# Side-chain substitutions in a minibinder against UPF0122 protein AF333_09860

The target is UPF0122 protein AF333_09860 from Aneurinibacillus.

Target sequence: MLEETTRLHLLYDFYGRLLKDRQRKYFEMYYRDDLSLGEIAEIEDISRQAVFEQVKRIARTLEEYERKLGLLARYEKRHTLLEELQRELSMEAPQDSRAMKLTHELLALEMEID

Starting binder sequence: SVDFTGFPKEELVEMLLESYHAFIAQIKKDIADFEKIAGDDKGILAIIRFLKSLIERDKIIIAKLEELRGELN

Predicted structure:
């Protein structure tokens, strides 16, 4: 089960390109740059409460995209399967085998969302 | 979270292939639905482009899973 912050970062990896430019800016400042609500409020010349409401709205928007498209849920299932496959192969195949190399490539491709 | 511990590697690969194929089929339906209502809506057009890019990535993944399946036989 994912923590809410980890989940939100994954939702942003999937759906961030669908946000409006201003929404992406707020998300990046708060969740990626680790700026406080007060610091963002100063930068944007608005109240801390207005920043908080923008961040909340972005989270709701990302969850609505997930409700409709389910990309994160499908990623989690496929990622779990790939990790188990990697585990099974590591018990049976050499680490530099073709099968192990392919499995690493599959995991890397699954994580490429951009 | 679904537990796949104990599944044979060949079965895991088949389950993965089924998942990617099913995902592509569903995304094609979603794209068709969005195309019907898109017009000039930039948000809907952006969603369509993103979904198409996921299909292309998943095709690459399917090809690699098929290669892996061959390695396991």
């Amino acid at each position: 089960m994912l923590e809410e912050t980890t989940r939100l970062h994954l939702l942003y990896d999937f759906y961030g390109r669908l946000l409006k430019d201003r929404q992406r800016k707020y998300f990046e400042m708060y969740y990626r740059d680790d700026l406080s609500l007060g610091e963002i409020a100063e930068i944007e010349d608005i109240s801390r409460q207005a920043v908080f409401e923008q961040v909340k709205r972005i989270a709701r928007t990302l969850e609505e995209y997930e409700r409709k498209l389910g990309l994160l849920a499908r990623y989690e299932k496929r990622h779990t399967l790939l990790e188990e496959l990697q585990r099974e192969l590591s018990m049976e195949a050499p680490q530099d085998s073709r099968a192990m190399k392919l499995t690493h490539e599959l995991l890397a491709l699954e994580m490429e969302i951009d | 979270s679904v537990d796949f511990t104990g599944f044979p590697k060949e079965e895991l690969v088949e389950m993965l292939l089924e998942s990617y194929h099913a995902f592509i089929a569903q995304i094609k339906k979603d794209i068709a639905d969005f195309e019907k209502i898109a017009g000039d809506d930039k948000g809907i057009l952006a969603i369509i482009r993103f979904l198409k890019s996921l299909i292309e990535r998943d095709k690459i993944i399917i090809a690699k899973l098929e290669e892996l399946r061959g390695e396991l036989n």

Every structure and outcome here is a computed prediction, not a laboratory measurement.

## Step 1: T5K

The binder's T5 sits in a loop and only grazes the target's E84. Is binding lost with T5K? No, it is predicted to be preserved.

Lysine could in principle pair with the glutamate, but K5 stays just as marginal and forms no salt bridge, which probably explains the lack of effect. The starting design remains the baseline, the best design so far.

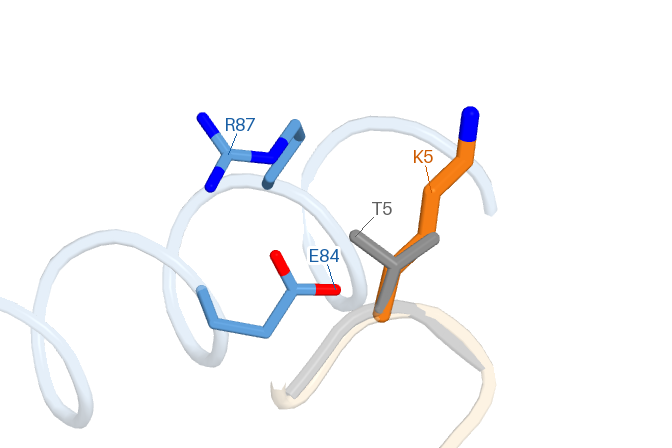
T5K near target E84 and R87, with the old side chain in gray, the new one in orange and the target's residues in blue. Dashes in these pictures mark polar contacts in a single prediction; the discussion ignores those that don't recur across predictions.

## Step 2: L12F

L12, in the binder's first helix, rests against target E84 and L85. Does the L12F variant enhance binding? No, it reduces predicted binding.

The variant cannot be placed on the target with confidence, so its contacts are unknown. A rigid aromatic ring may be too bulky for a space that accommodates leucine. L12 stays.

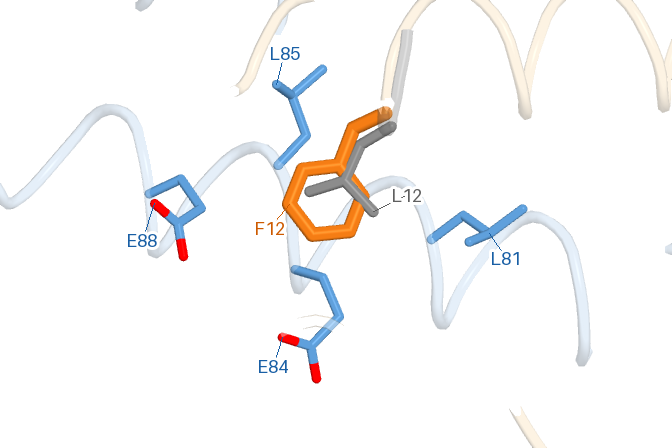
L12F with target L81, E84, L85 and E88.

## Step 3: I60V

In the binder's second helix, I60 makes only glancing contact with target L109. What's the binding verdict on I60V? Indifferent: no real change is predicted.

Valine, one carbon smaller, still brushes L109, and binder E67 picks up packing against target R98. The removed methyl group apparently contributes little, and the baseline is unchanged.

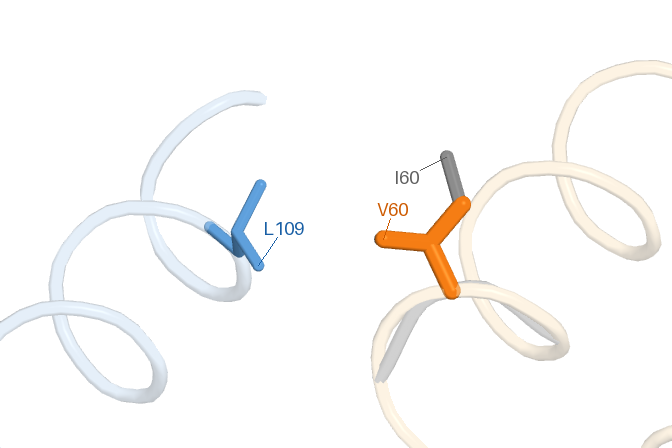
I60V beside target L109.

## Step 4: L16M

The binder's L16 lies midway along the first helix, against target L81 and L82. Will the target be bound less tightly after L16M? Yes, less tightly, according to the prediction.

No reliable pose emerges. Methionine is also hydrophobic, so the loss may reflect shape: its longer, more flexible chain could fit these leucines less snugly than a branched one. L16 is retained.

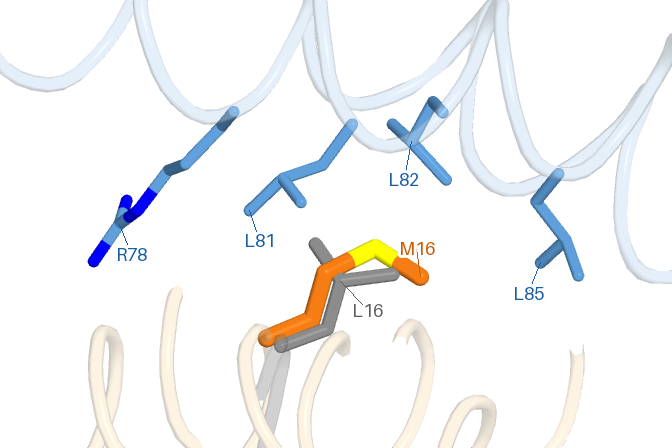
L16M among target R78, L81, L82 and L85.

## Step 5: R57K

R57, in the binder's second helix, forms a salt bridge with target E110 and hydrogen-bonds to its backbone, but also lies near the target's positively charged R78. Would the R57K variant bind less well than the baseline? No, it is expected to bind better.

K57 gives up the E110 interactions and hydrogen-bonds to the backbone of target L109 and E112, no longer close to R78. Elsewhere, binder S19 switches from packing against R78 to hydrogen bonding with it, binder D30 gains a salt bridge with target K68, and binder F50 loses contact with target F14. Reduced repulsion and the new bonds plausibly outweigh the losses. R57K enters the baseline.

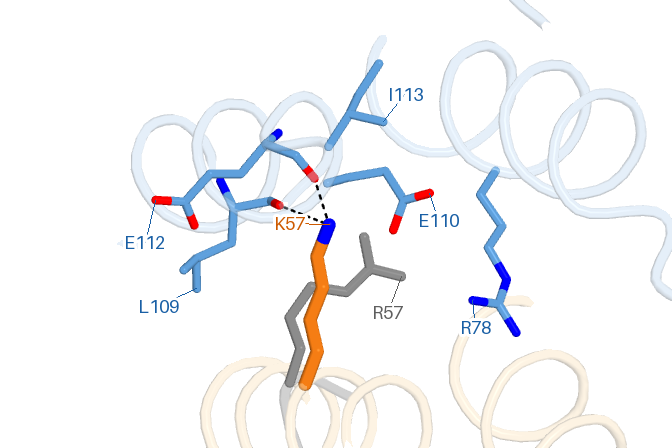
R57K with target R78, L109, E110, E112 and I113.

## Step 6: E71Q

Near the end of the second helix, binder E71 lies against target R98 and forms a salt bridge with it. Is binding lost with E71Q? No, it is preserved in the prediction.

Neutral glutamine keeps the packing without the salt bridge. Binder D30, F50 and L51 also lose their contacts with target K68, L18 and L69, respectively. The charge pair at this end of the helix seems dispensable, but removing it brings no benefit, so E71 stays.

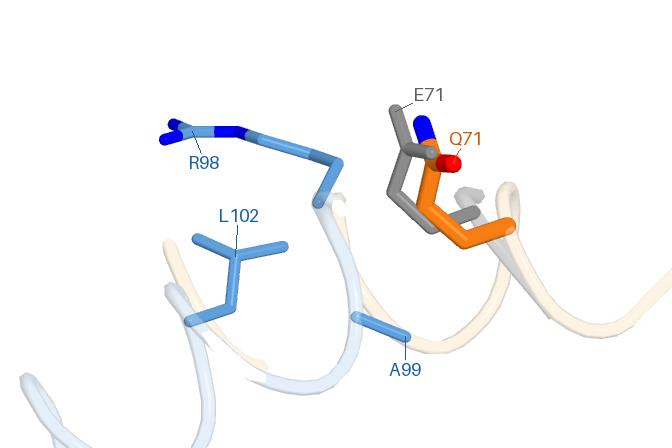
E71Q near target R98, A99 and L102.

## Step 7: L16Y

In the baseline's first helix, L16 still nestles against target L81 and L82. Does the L16Y variant enhance binding? No, it sharply reduces predicted binding.

There is no trustworthy pose to inspect. Tyrosine brings a large ring and a polar hydroxyl to a hydrophobic patch, and the result, like that for methionine, suggests a site that prefers leucine's shape. The substitution is dropped.

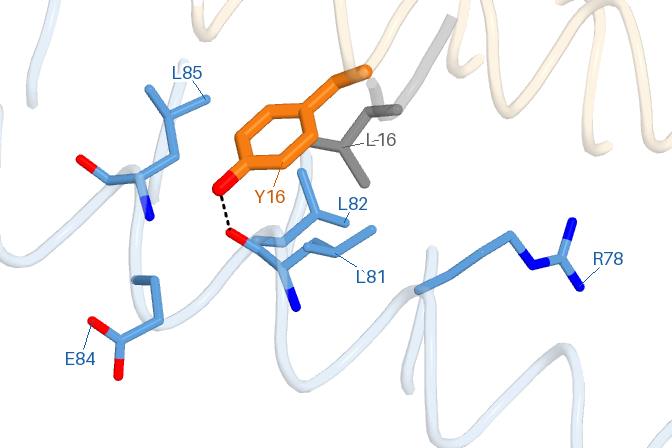
L16Y with target R78, L81, L82, E84 and L85.

## Step 8: T5K

With R57K in place, the binder's loop residue T5 still only skims target E84. What's the verdict on T5K in this setting? Indifferent: computed binding hardly moves.

K5 makes the same faint contact, apparently too little for its charge to matter. The baseline keeps T5.

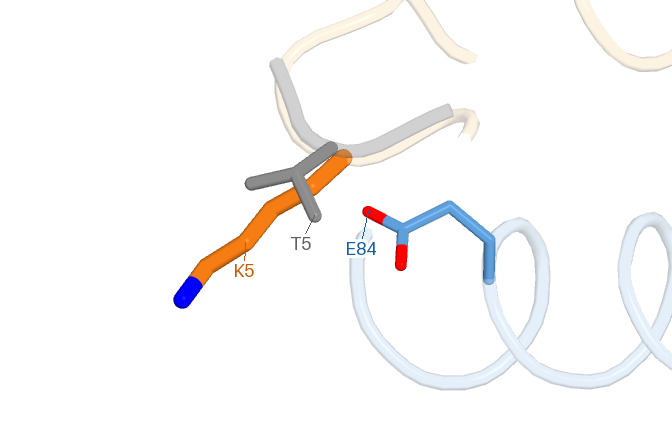
T5K beside target E84.

## Step 9: L16H

Binder L16 presents a purely hydrocarbon side chain from the first helix to target L81 and L82. Will the target be bound less tightly after L16H? Yes, it is predicted to be bound far less tightly.

The variant's placement is too uncertain to assign contacts. Histidine's polar ring would probably be costly to bury among leucines. Methionine, tyrosine and histidine all fall short, which points to a need for both leucine's shape and its nonpolar character. L16 remains.

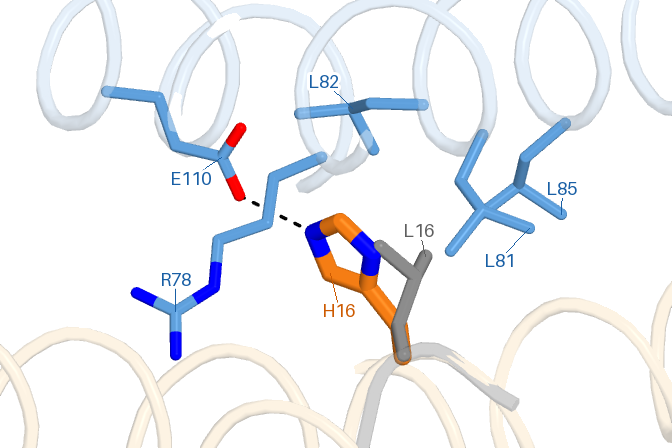
L16H among target R78, L81, L82, L85 and E110.

## Step 10: F23N

F23, in the binder's first helix, lays its ring against target L71 and R74. Would the F23N variant bind less well than the baseline? No, it is predicted to bind far better.

N23 hydrogen-bonds to target R74 and R78 and also rests against R78. Binder Q26 now contacts R74, while binder I27 covers target L71. Binder S19 returns from hydrogen bonding to packing against R78, and binder D30 loses its salt bridge with target K68.

An asparagine amide can accept hydrogen bonds from arginine, so it likely suits this polar spot better than a hydrophobic ring does. F23N joins R57K in the baseline.

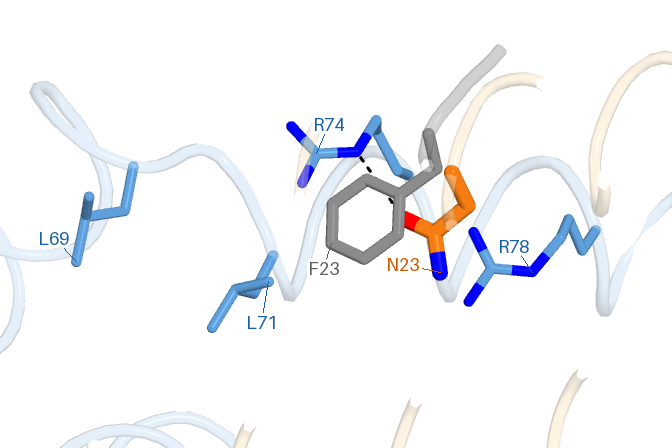
F23N with target L69, L71, R74 and R78.

## Step 11: S19E

A helical turn away from N23, binder S19 leans on target R78. Is binding lost with S19E? No, modelled binding holds steady.

E19 keeps that contact and reaches target K77, forming a salt bridge. Around target E110, binder Y20 gains packing, binder I61 loses it, and binder D58 brings a like charge close. These changes may cancel out, or the new salt bridge may be worth little in competition with water. S19 is kept.

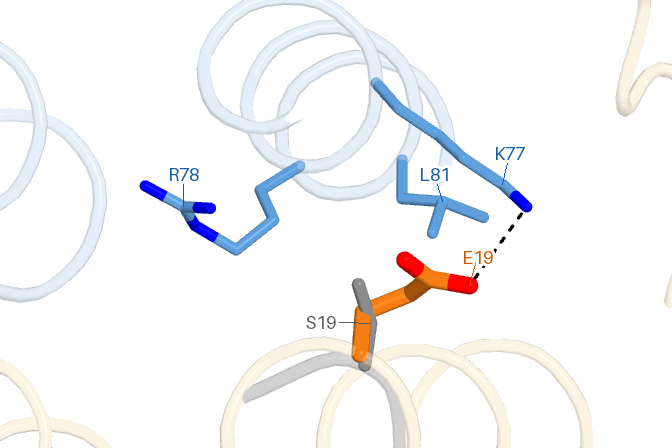
S19E near target K77, R78 and L81.

## Step 12: N23Y

From the first helix, binder N23 hydrogen-bonds to target R74 and R78 and sits against the latter. Does the N23Y variant enhance binding? No, predicted binding falls steeply.

Y23 lies against R74 without those hydrogen bonds. Binder F50 and L54 gain contact with target L71, and binder D58 pairs with R78, but binder Q26, I27 and F34 lose their hold on target R74, L71 and L69, respectively. Both aromatic residues fare much worse than asparagine here, supporting the inference that a compact hydrogen-bonding group fits best. N23 stays.

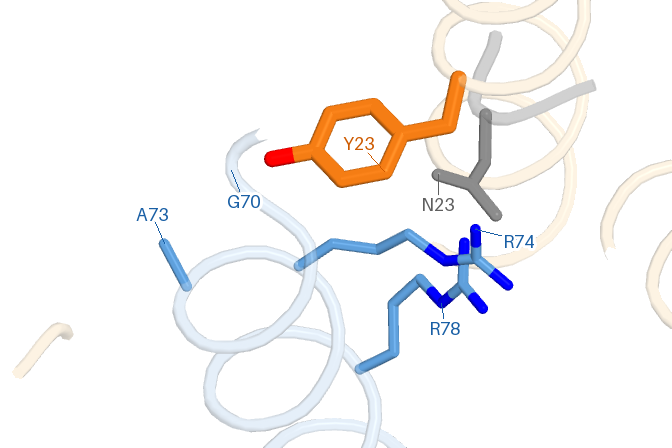
N23Y with target G70, A73, R74 and R78.

## Step 13: I47F

I47, early in the binder's second helix, touches target L18. What's the binding verdict on I47F? Favorable: stronger binding is predicted.

F47 retains L18 and extends to target Y15, L69 and L71. Elsewhere, binder Y20 gains packing with target E110, and binder F50 loses it with target D114. The larger ring probably fills a hydrophobic hollow that isoleucine only partly occupies. The baseline becomes F23N/I47F/R57K.

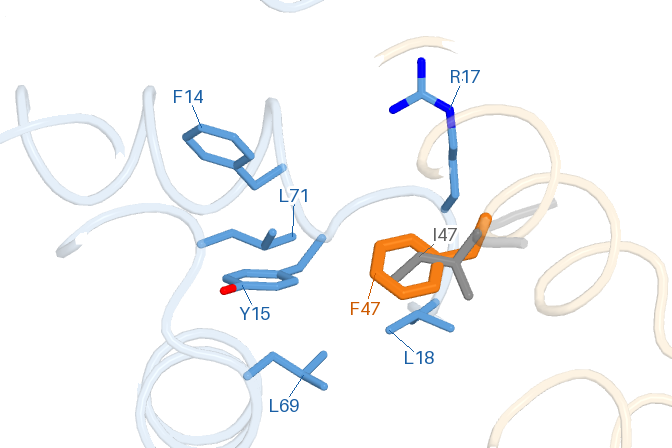
I47F among target F14, Y15, R17, L18, L69 and L71.

## Step 14: L65F

Farther along the second helix, binder L65 meets target L106. Will the target be bound less tightly after L65F? No, about equally tightly, by the prediction.

F65 keeps L106 and adds target L82. There seems to be room for the ring, though the contacts do not explain why the added packing brings no gain. L65 is retained.

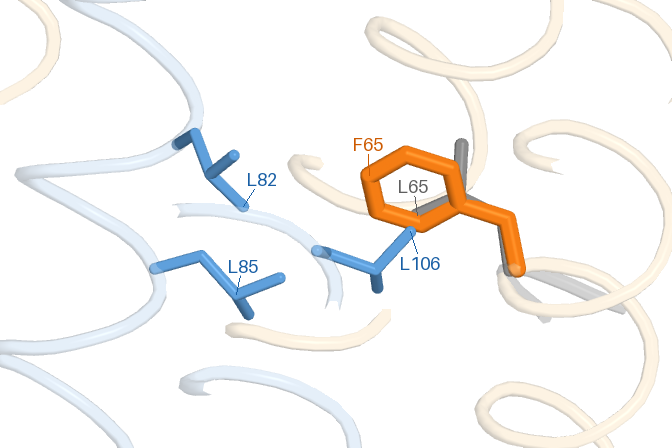
L65F with target L82, L85 and L106.

## Step 15: A46E

The small A46 of the binder's second helix sits against target R17. Would the A46E variant bind less well than the baseline? No, it is expected to bind about as well.

Despite their opposite charges, E46 hardly reaches R17 and forms no salt bridge, while binder L54 gains contact with target F14. The glutamate may simply favor the surrounding water. The substitution is not carried forward.

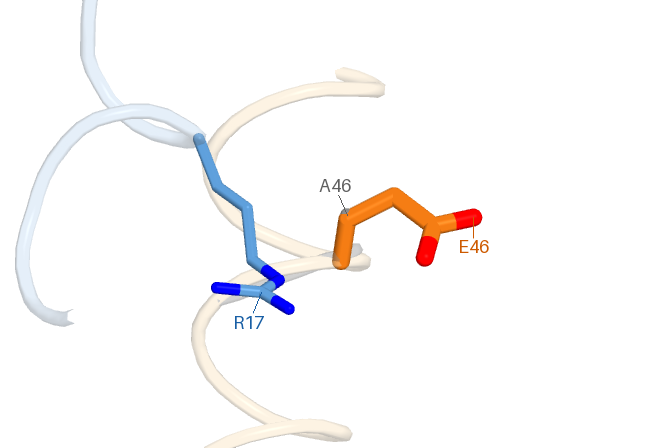
A46E beside target R17.

## Step 16: F50W

Binder F50, in the second helix, contacts target F14, R17 and I113. Is binding lost with F50W? No, it is predicted to be maintained.

W50 keeps F14 and R17 and trades I113 for target L71, while binder A46 loses its packing against R17. This looks like an even exchange at a site that accepts either aromatic residue. F50 stays.

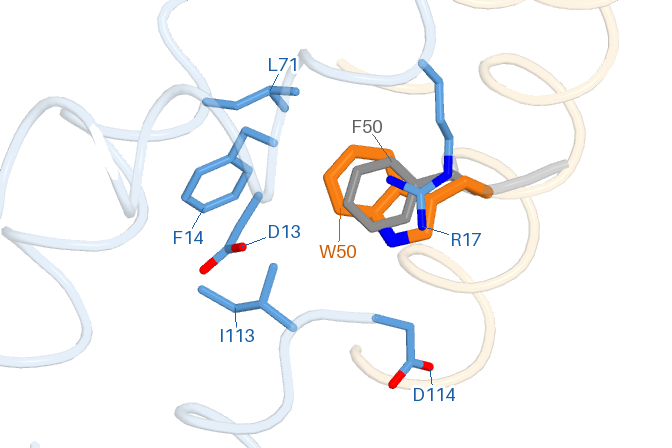
F50W with target D13, F14, R17, L71, I113 and D114.

## Step 17: K9A

At the start of the first helix, binder K9 lies along target L89 and E92 and forms a salt bridge with E92. Does the K9A variant enhance binding? No, computed binding is essentially unaltered.

A9 still touches L89 but loses E92 altogether, suggesting that this peripheral charge pair adds little. The baseline keeps K9.

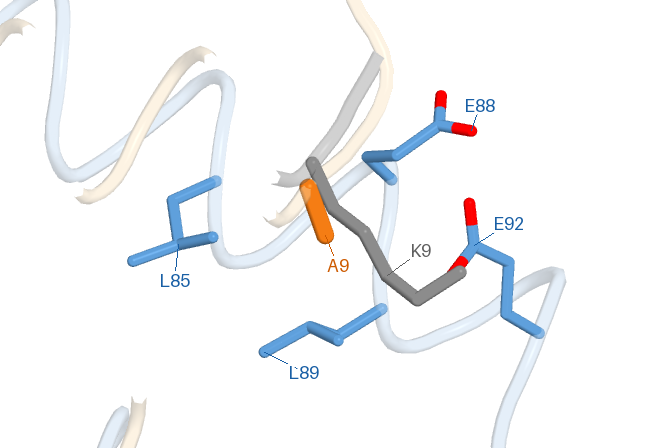
K9A near target L85, E88, L89 and E92.

## Step 18: I27N

I27, in the binder's first helix, rests on target L71. What's the verdict on I27N? Indifferent: predicted binding is much the same.

N27 leaves L71 and hydrogen-bonds to target R74, and binder L16 loses contact with target R78. The new polar interaction may roughly repay the lost packing. I27 remains.

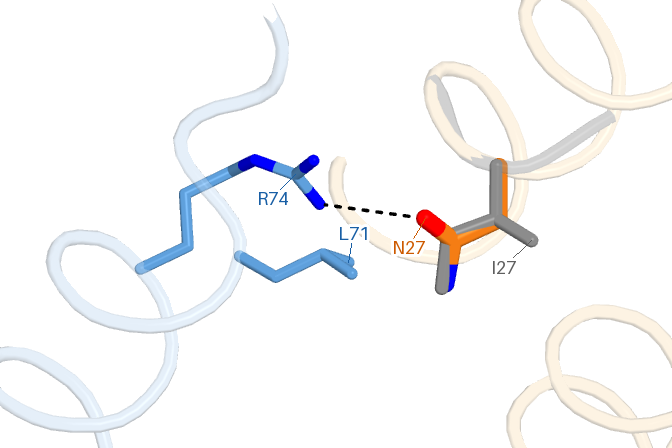
I27N with target L71 and R74.

## Step 19: T5K

In the F23N/I47F/R57K baseline, loop residue T5 has scant contact with target E84. Will the target be bound less tightly after T5K? No, it is modelled as bound about equally tightly.

K5 again only brushes E84, and binder F50 regains contact with target D114. The same result in each background suggests that position 5 lies outside the working interface. The baseline is unchanged.

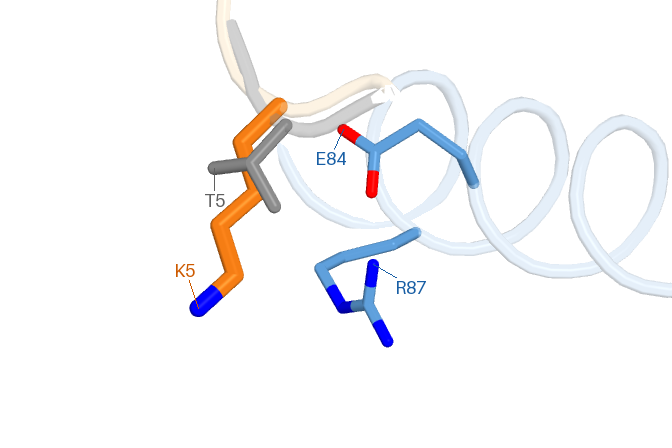
T5K near target E84 and R87.

## The best design

The best design of the series carries F23N/I47F/R57K. Its interface is modelled with confidence, and it is predicted to bind far better than the starting design.

Final binder sequence: SVDFTGFPKEELVEMLLESYHANIAQIKKDIADFEKIAGDDKGILAFIRFLKSLIEKDKIIIAKLEELRGELN

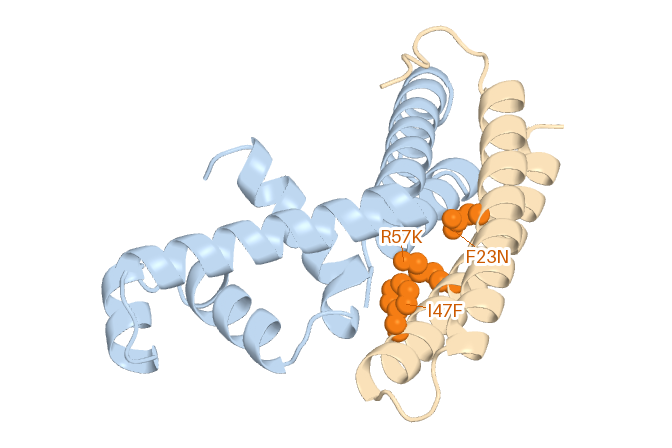
The whole final complex, with the target in pale blue, the binder in pale orange and the side chains that differ from the start as orange spheres.

## What this target wants from a binder

The predictions favor leucine at binder positions 12 and 16, facing the target helix that carries L81, L82 and L85. At position 47 they prefer phenylalanine to isoleucine, probably because its ring spans target Y15, L18, L69 and L71. Binder I61, L65 and L68 supply further hydrophobic packing along target L102, L106 and L109, although of these only position 65 is varied.

At the polar sites, they favor well-placed hydrogen bonds. The largest predicted gain comes from asparagine at binder position 23, engaging target R74 and R78. Lysine is preferred to arginine at position 57, where it bonds to the backbone of target L109 and E112 and stays clear of R78.

The substitutions tried at binder positions 5, 9, 19, 27, 46, 50, 60, 65 and 71 make little predicted difference, even those that add or remove a salt bridge. The choices to avoid, according to the predictions, are phenylalanine at binder position 12, methionine and especially tyrosine or histidine at 16, and phenylalanine or tyrosine at 23.